Scientist: A glutamate on one of the target's strands sits amid binder arginines. The target is a THIF-type NAD/FAD binding fold domain-containing protein from Eubacteriales.

Its sequence is: MLYDIYIIGTGATGSNLIGNIAQYAISEDKISEIILIDGDIVEEKNYRNQKFTKKDLLKNKAMVLAERYSRLNIQVSYIDEYIKKADQLVNIINSSNKTPIVISCIDNNNGRIILDSVFRDSSIKSIIYIDTGNGDEEERFGQTVIGVKENGKILAPPIGEYFPQIFDGDKEPEKLKNLSCSVQMVEKPQCLTTNVLSATTVFLALVNIVTYNKINGKFFKFNAESLELKIVN

The starting minibinder, 84 residues long, is: SRLAREVERLERRVQQLIDRIERSAFKKADRDAWERRFAAGDPDAPKESAPLHRRFGVSLEEMERRLRDLQRRLARARAAYAAE

Structure prediction before any mutation:
Amino acid sequence: MLYDIYIIGTGATGSNLIGNIAQYAISEDKISEIILIDGDIVEEKNYRNQKFTKKDLLKNKAMVLAERYSRLNIQVSYIDEYIKKADQLVNIINSSNKTPIVISCIDNNNGRIILDSVFRDSSIKSIIYIDTGNGDEEERFGQTVIGVKENGKILAPPIGEYFPQIFDGDKEPEKLKNLSCSVQMVEKPQCLTTNVLSATTVFLALVNIVTYNKINGKFFKFNAESLELKIVN
Amino acid sequence: SRLAREVERLERRVQQLIDRIERSAFKKADRDAWERRFAAGDPDAPKESAPLHRRFGVSLEEMERRLRDLQRRLARARAAYAAE
């Protein structure tokens, strides 16, 4: 079985994940292509917890990482736009005969609602949907959830089943959240470890799926303070 | 055998790169067509989701160069396997 890997969001978690997946793809022939999707641009505040530097300033995040890792002579492409509707991603997925693995590294409910619709779309018969997220800097923990659909049947539920509040959407203006995150990261640099741990759980799951054809857990909780990684389901 | 596995690996990589080049060109054409309709004032274009444009991490010229290199490597691997 051959896979296309879609990475949605190339910020805190995504930019800490992509380099490992790219190195893995050098020797793993089952990975056909890595597609990075992000409409966001690099800002100076991102240097603290995202894999960008001064040379990348004001460039699209997905473009920067796709160009960087394409130097490994592997197939990395990018989409420098936000996904606004599920059918935009469904159409890209259905233009390929490879099995999609969609990895969500986003921090908002509106994006998760779109990806839930992609996972449930009846035209996509087989899809693996991995969502990873972590709490605020003072909450050094998070989760990774693996949804699985094969032959039109849901074998493992997507994140929205565990966290139905996702479907309430996003309620706060983004400007206040973004400013708060920037200030917090300056003062609490240890939060980078939670992003790295989040990315690591995704990478471990991906290797089990692609190389070993196994799902060794569908819902992980991780804690960067207690150093625990626990399979919940 | 080791040589047989290398031939199969290179055959897969060649086909994957061909497929990638083809898919990217197709999706660009869809986006360009939608943009022309939007600019022309087609009343249905704003109601549709804009097609996303997947771009290569390297130039098309570089991707074509990589394809030629893989094809040369495959030819050498096939010759080595046939001589085994």

Colleague: That is the target's Glu33. All the structures and binding effects here come from computation, with nothing measured. Substitutions are always in the binder, and the partners they touch belong to the target.

Scientist: The first step changes arginine 13 to leucine and leucine 52 to methionine. Arg13 forms a salt bridge with Asp29, while Leu52 nestles among Ile79, Glu81, Gln88 and Ile92. What happens?

Colleague: The variant is predicted to bind worse than the start. It cannot be placed reliably, so the lost charge and the altered fit are both only possible causes.

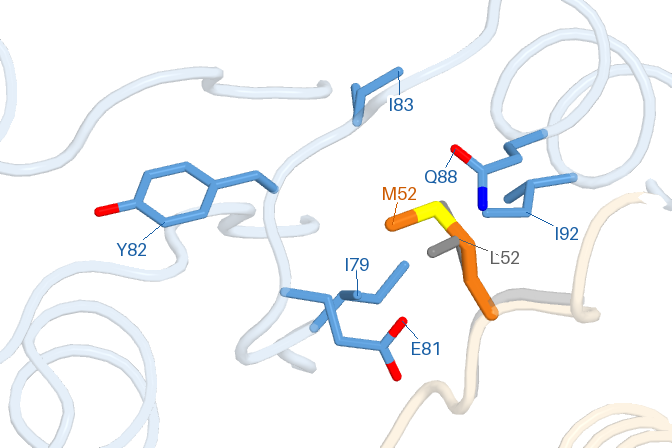
Leucine 52 to methionine near target Ile79, Glu81, Gln88 and Ile92, with the old side chain gray, the new one orange and target residues blue. Only one of the repeated predictions is pictured each time, with dashes for its possible hydrogen bonds; a bond that most other predictions lack is treated as absent in the text.

Scientist: What about glutamine 16 to asparagine with glycine 57 to alanine? Gln16 grazes Leu2 and Ser32, and Gly57, in the loop, shares a backbone hydrogen bond with Val76.

Colleague: Together they are predicted to diminish binding. The modelled arrangement is too uncertain to say why.

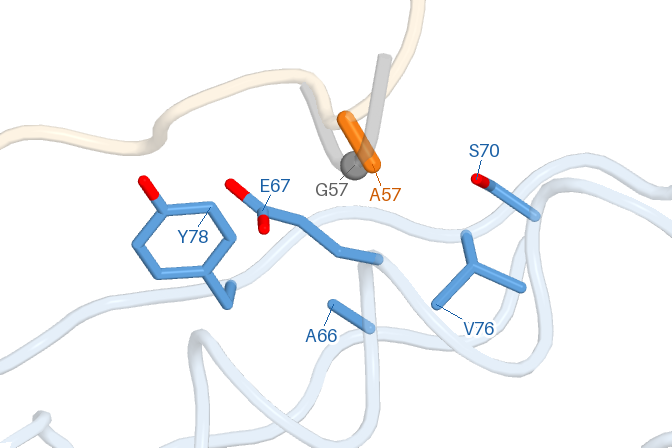
Glycine 57 to alanine, beside target Ala66, Ser70 and Val76.

Scientist: Suppose glycine 57 to alanine comes with phenylalanine 56 to proline. Phe56 only brushes Val76, Ser77 and Tyr78.

Colleague: This is also predicted to bind worse, with no dependable structure. Both substitutions restrict the backbone, which might hinder its pairing with the target strand.

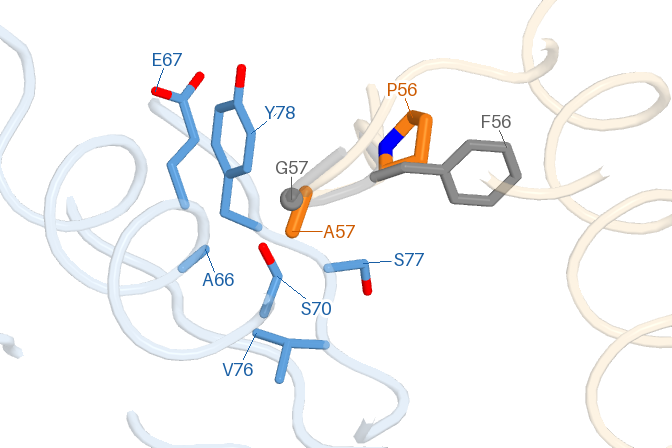
Glycine 57 to alanine and phenylalanine 56 to proline, along target Val76, Ser77 and Tyr78.

Scientist: Next come arginine 13 to lysine, glutamine 16 to phenylalanine and leucine 60 to proline. Arg13 pairs with Asp29, Gln16 makes its glancing contacts, and Leu60 has no lasting partner.

Colleague: Predicted binding is about the same, so the start remains the current lead. Phe16 rests against Ser32 and Lys98, while Lys13 and Pro60 hold nothing steadily. The added packing may offset the missing salt bridge.

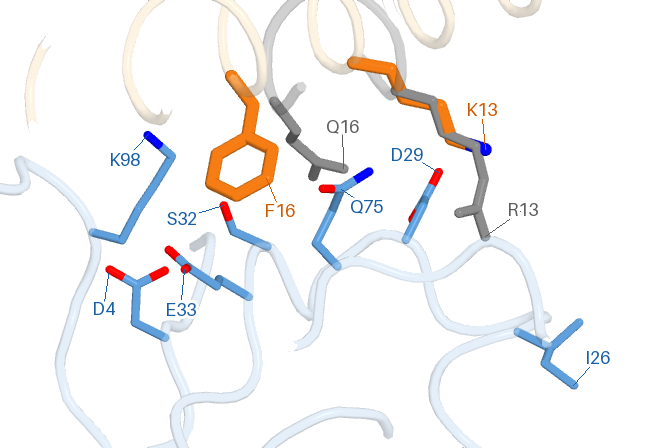
Glutamine 16 to phenylalanine and arginine 13 to lysine, near target Asp29, Ser32 and Lys98.

Scientist: And arginine 54 to leucine with arginine 55 to tryptophan? In the loop, Arg54 pairs with Glu33 and lies against Ile35, Ser77 and Ile79. Arg55 pairs with Asp80 and meets Tyr78 through packing and a backbone hydrogen bond.

Colleague: That design is predicted to bind far worse. Its placement is unresolved, but neither hydrophobic replacement can form a salt bridge, which plausibly matters beside those acidic residues.

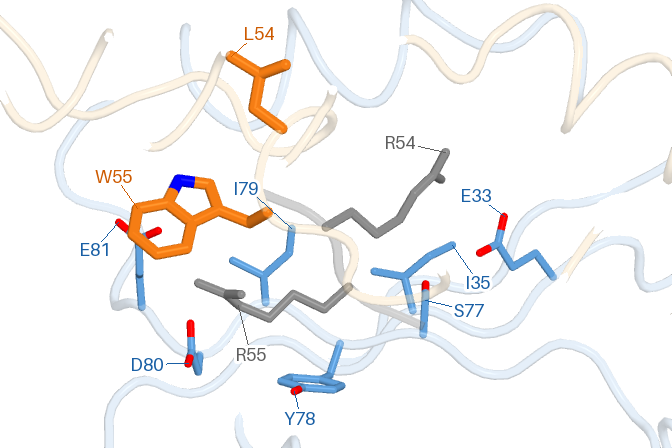
Arginine 54 to leucine and arginine 55 to tryptophan, laid onto the earlier design's pose near target Glu33, Tyr78 and Asp80.

Scientist: How about alanine 50 to threonine with arginine 55 to phenylalanine? Ala50's backbone hydrogen-bonds to Gln88, and Arg55 holds Tyr78 and Asp80.

Colleague: The pair is predicted to diminish binding. No trustworthy contacts emerge, though losing the charge opposite Asp80 is again a candidate cause.

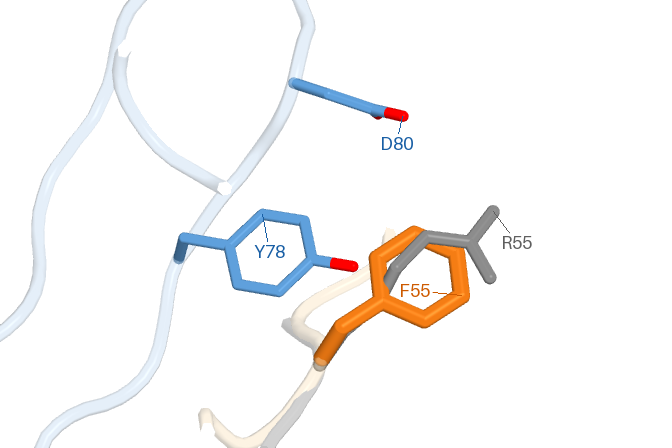
Arginine 55 to phenylalanine, beside target Tyr78 and Asp80.

Scientist: Then serine 49 to alanine and alanine 50 to glycine? Ser49 touches Lys85 and Gln88 and hydrogen-bonds to Asp87, next to Ala50's bond with Gln88.

Colleague: The result is predicted to bind far worse, and its position on the target is unclear. Removing a hydroxyl and adding flexibility could unsettle this stretch of loop.

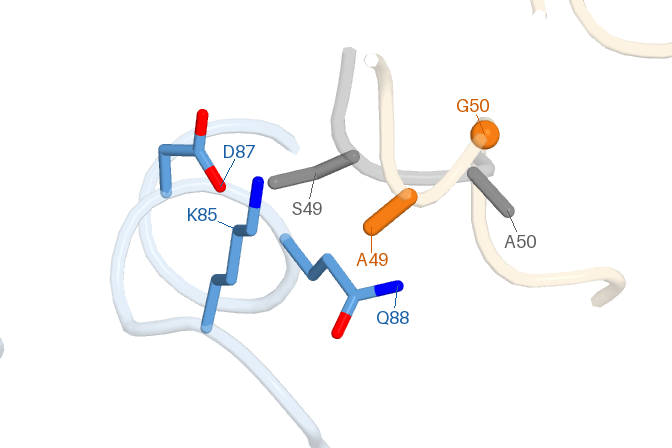
Serine 49 to alanine and alanine 50 to glycine, near target Lys85, Asp87 and Gln88.

Scientist: On the first helix, take arginine 12 to leucine and arginine 20 to phenylalanine. Arg12 pairs with Asp29. Arg20 lies against Glu33 and Gln75, with a salt bridge to the former and a hydrogen bond to Val76's backbone.

Colleague: This variant is predicted to bind far better and becomes the current lead. Leu12 contacts Leu2 and Asp29, and Phe20 spreads across Glu33, Gln75, Val76 and Ser77. Elsewhere, binder Gln16 gains a hydrogen bond to Ser32 and binder Arg23 a salt bridge to Asp4, though binder Arg54 loses some packing. Covering this surface with nonpolar groups may beat crowding it with arginines, but the credit cannot be divided.

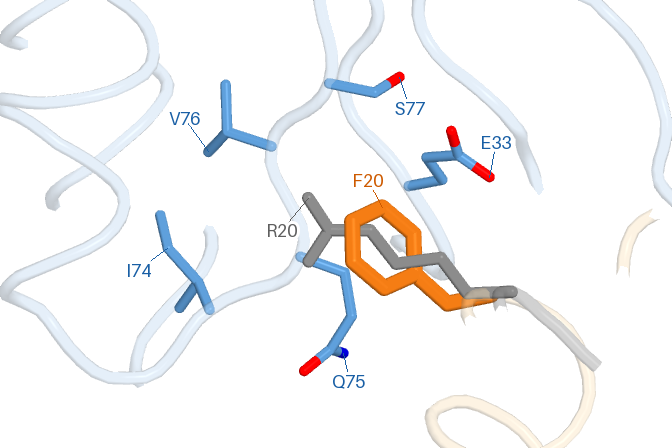
Arginine 20 to phenylalanine, against target Glu33, Gln75, Val76 and Ser77.

Scientist: From there, what do aspartate 30 to glutamine and arginine 54 to tyrosine do? Asp30 has no regular partner, while Arg54 now pairs with Glu33 and touches Ser77.

Colleague: They are predicted to boost binding, and both carry forward. Gln30 stays unengaged. Tyr54 hydrogen-bonds to Glu33 and Ser77 and reaches Ile35, Ile79 and Ile92, so a ring with a polar tip may suit this mixed patch. Removing Asp30's charge could contribute too.

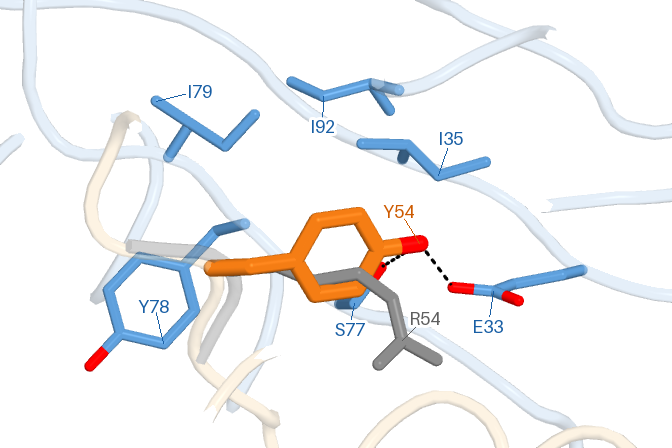
Arginine 54 to tyrosine, among target Glu33, Ile35, Ser77, Ile79 and Ile92.

Scientist: The next step combines arginine 13 to lysine, lysine 27 to leucine and histidine 53 to alanine. Arg13 holds Asp29 and the backbones of Ala25 and Ile26. Lys27 skims Asn91, Ile92 and Ser95, and His53 bonds to Glu81 through both backbone and side chain.

Colleague: The combination is predicted to bind better, making it the current lead. Lys13 keeps the salt bridge, Ala53 keeps the backbone bond, and Leu27 settles against Ile92 and Ser95. Binder Gln30 gains a hydrogen bond to Asn91 and binder Arg31 pairs with Glu81, while binder Tyr54 loses some contacts. Leucine plausibly suits that target helix, although its effect is not isolated.

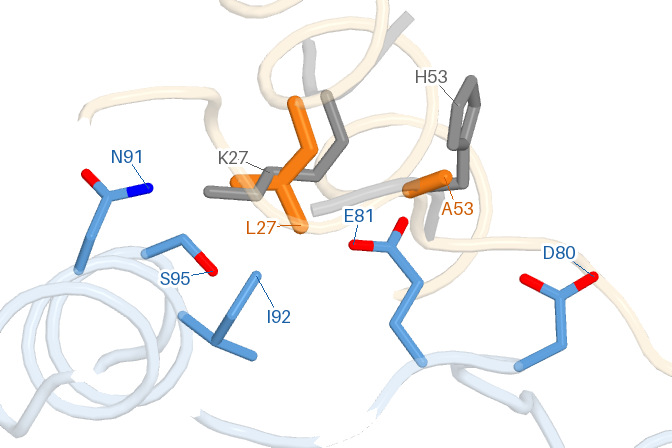
Histidine 53 to alanine and lysine 27 to leucine, near target Glu81, Ile92 and Ser95.

Scientist: What of arginine 23 to lysine with phenylalanine 56 to isoleucine? Arg23 forms salt bridges with Asp4 and Glu33 and hydrogen bonds with Tyr6, Ser95 and Ile92's backbone. Phe56 lightly touches the strand around Ser77.

Colleague: Predicted binding hardly moves, and neither is kept. Lys23 retains only the Glu33 bridge, and Ile56 stays peripheral. Binder Tyr54 regains a bond to Ser77 and packing with Ile92, which may compensate, or Arg23's network may matter less than it appears.

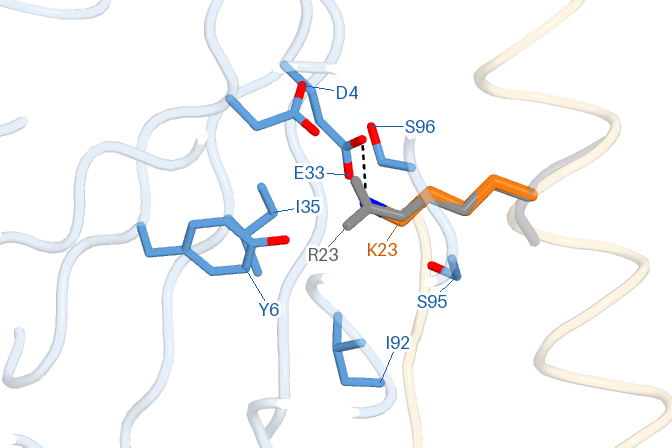
Arginine 23 to lysine, near target Asp4, Tyr6, Glu33 and Ser95.

Scientist: And aspartate 19 to tryptophan with tyrosine 54 to asparagine? Asp19 pairs with Lys98, while Tyr54 hydrogen-bonds to Glu33 and rests on it and Ser77.

Colleague: This is predicted to bind about as well, so the current lead stands. Trp19 lies against Leu2 and Lys98. Asn54 hydrogen-bonds to Ser77 and touches Ile79. Either a smaller polar residue suffices there, or the tryptophan masks a loss.

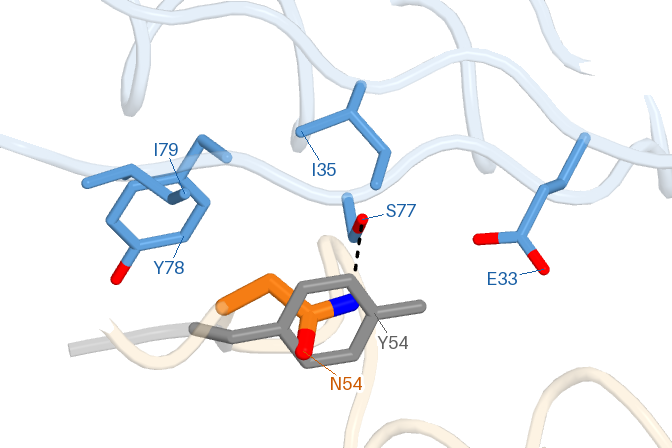
Tyrosine 54 to asparagine, beside target Glu33, Ser77 and Ile79.

Scientist: Now consider lysine 13 to arginine with arginine 73 to glutamate. Lys13 pairs with Asp29, and Arg73, on the second helix, has no stable contact.

Colleague: There is little predicted change, and neither carries forward. Arg13 keeps Asp29 and recovers its bonds to the backbones of Ala25 and Ile26, while Glu73 remains free. That suggests lysine is not the main source of the earlier gain.

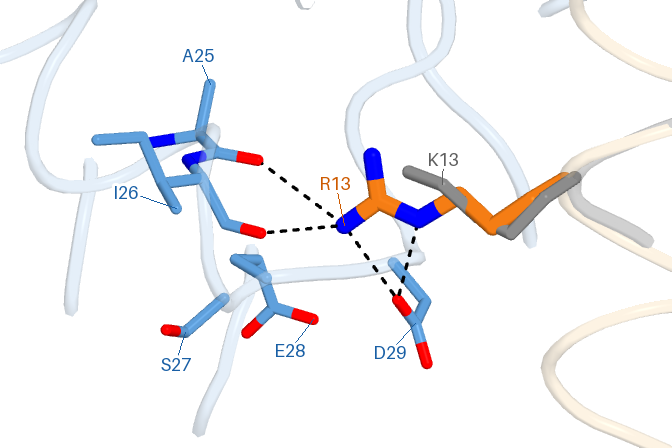
Lysine 13 to arginine, near target Ala25, Ile26 and Asp29.

Scientist: What do glutamine 16 to asparagine and glycine 57 to alanine do in this background? Gln16 now hydrogen-bonds to Ser32 and Asp29's backbone, and Gly57 still pairs with Val76.

Colleague: Here they leave predicted binding roughly level, and the current lead stays. Asn16 keeps glutamine's contacts, while Ala57 trades the Val76 bond for packing against Ala66. The same pair is predicted to diminish binding in the starting design, so the remodelled interface may be more forgiving.

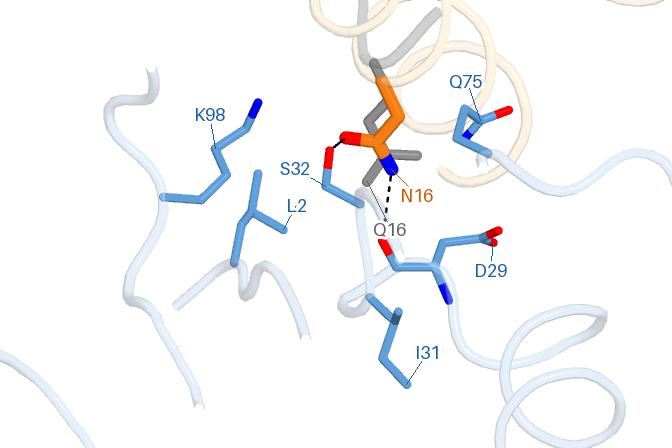
Glutamine 16 to asparagine, beside target Asp29 and Ser32.

Scientist: How do phenylalanine 26 to methionine and arginine 55 to proline fare? Phe26 touches Ser95, and Arg55 still holds Tyr78 and Asp80.

Colleague: The variant is predicted to bind worse. Met26 still meets Ser95, and Pro55 preserves the packing and backbone bond with Tyr78, but the Asp80 salt bridge disappears. That loss fits every replacement of Arg55, although none comes alone. Binder Leu27 also loses Ile92, and binder Ala53 loses Glu81.

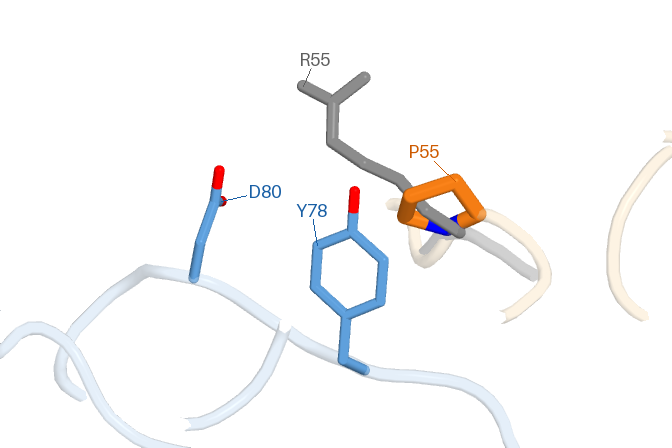
Arginine 55 to proline, beside target Tyr78 and Asp80.

Scientist: And leucine 17 to alanine with glycine 57 to alanine? Leu17 leans on Gln75, and Gly57 has its Val76 bond.

Colleague: Binding is predicted to stay much the same, so neither is adopted. Ala17's backbone hydrogen-bonds to Gln75. Ala57 keeps the Val76 bond this time and touches Ala66 and Val76, so there appears to be room for a methyl group.

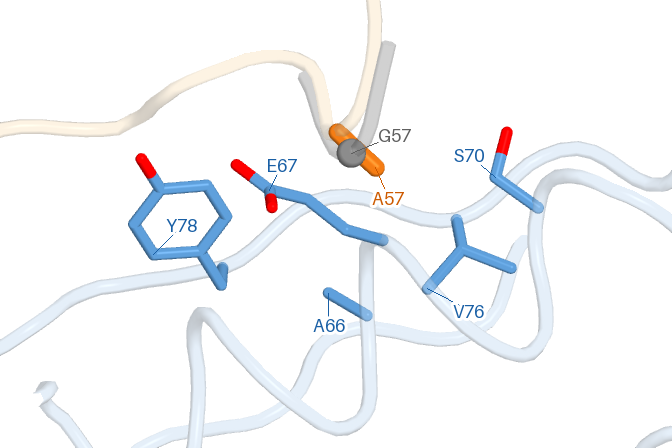
Glycine 57 to alanine, near target Ala66, Ser70 and Val76.

Scientist: Which design is best overall?

Colleague: The one from the tenth step, which is predicted to bind far better than the start. It carries Leu12, Lys13, Phe20, Leu27, Gln30, Ala53 and Tyr54.

Its sequence is: SRLAREVERLELKVQQLIDFIERSAFLKAQRDAWERRFAAGDPDAPKESAPLAYRFGVSLEEMERRLRDLQRRLARARAAYAAE

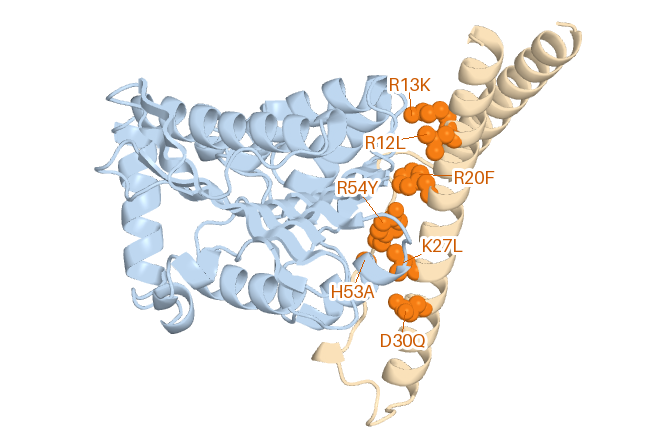
The whole final complex, with the target pale blue, the binder pale orange and side chains that differ from the start as orange spheres.

Scientist: So what does this target want from a binder?

Colleague: On the binder's first helix, the predictions favor nonpolar side chains: leucine at 12 against target Leu2, phenylalanine at 20 over Glu33 and Gln75 through Ser77, and leucine at 27 against Ile92. These gains come in groups, so individual shares are uncertain. Either arginine or lysine seems acceptable at 13, facing Asp29, and at 23, facing Glu33.

In the loop, they favor leucine at 52 among the target's isoleucines, a hydrogen-bonding side chain such as tyrosine at 54, arginine at 55 opposite Asp80, and a backbone that pairs with Tyr78 and Val76. They argue against removing the charge at 55, trimming binder Ser49 and Ala50 together, or stiffening positions 56 and 57 together. Extra contacts alone do not ensure better predicted binding, and substitutions tolerated in one background can be costly in another.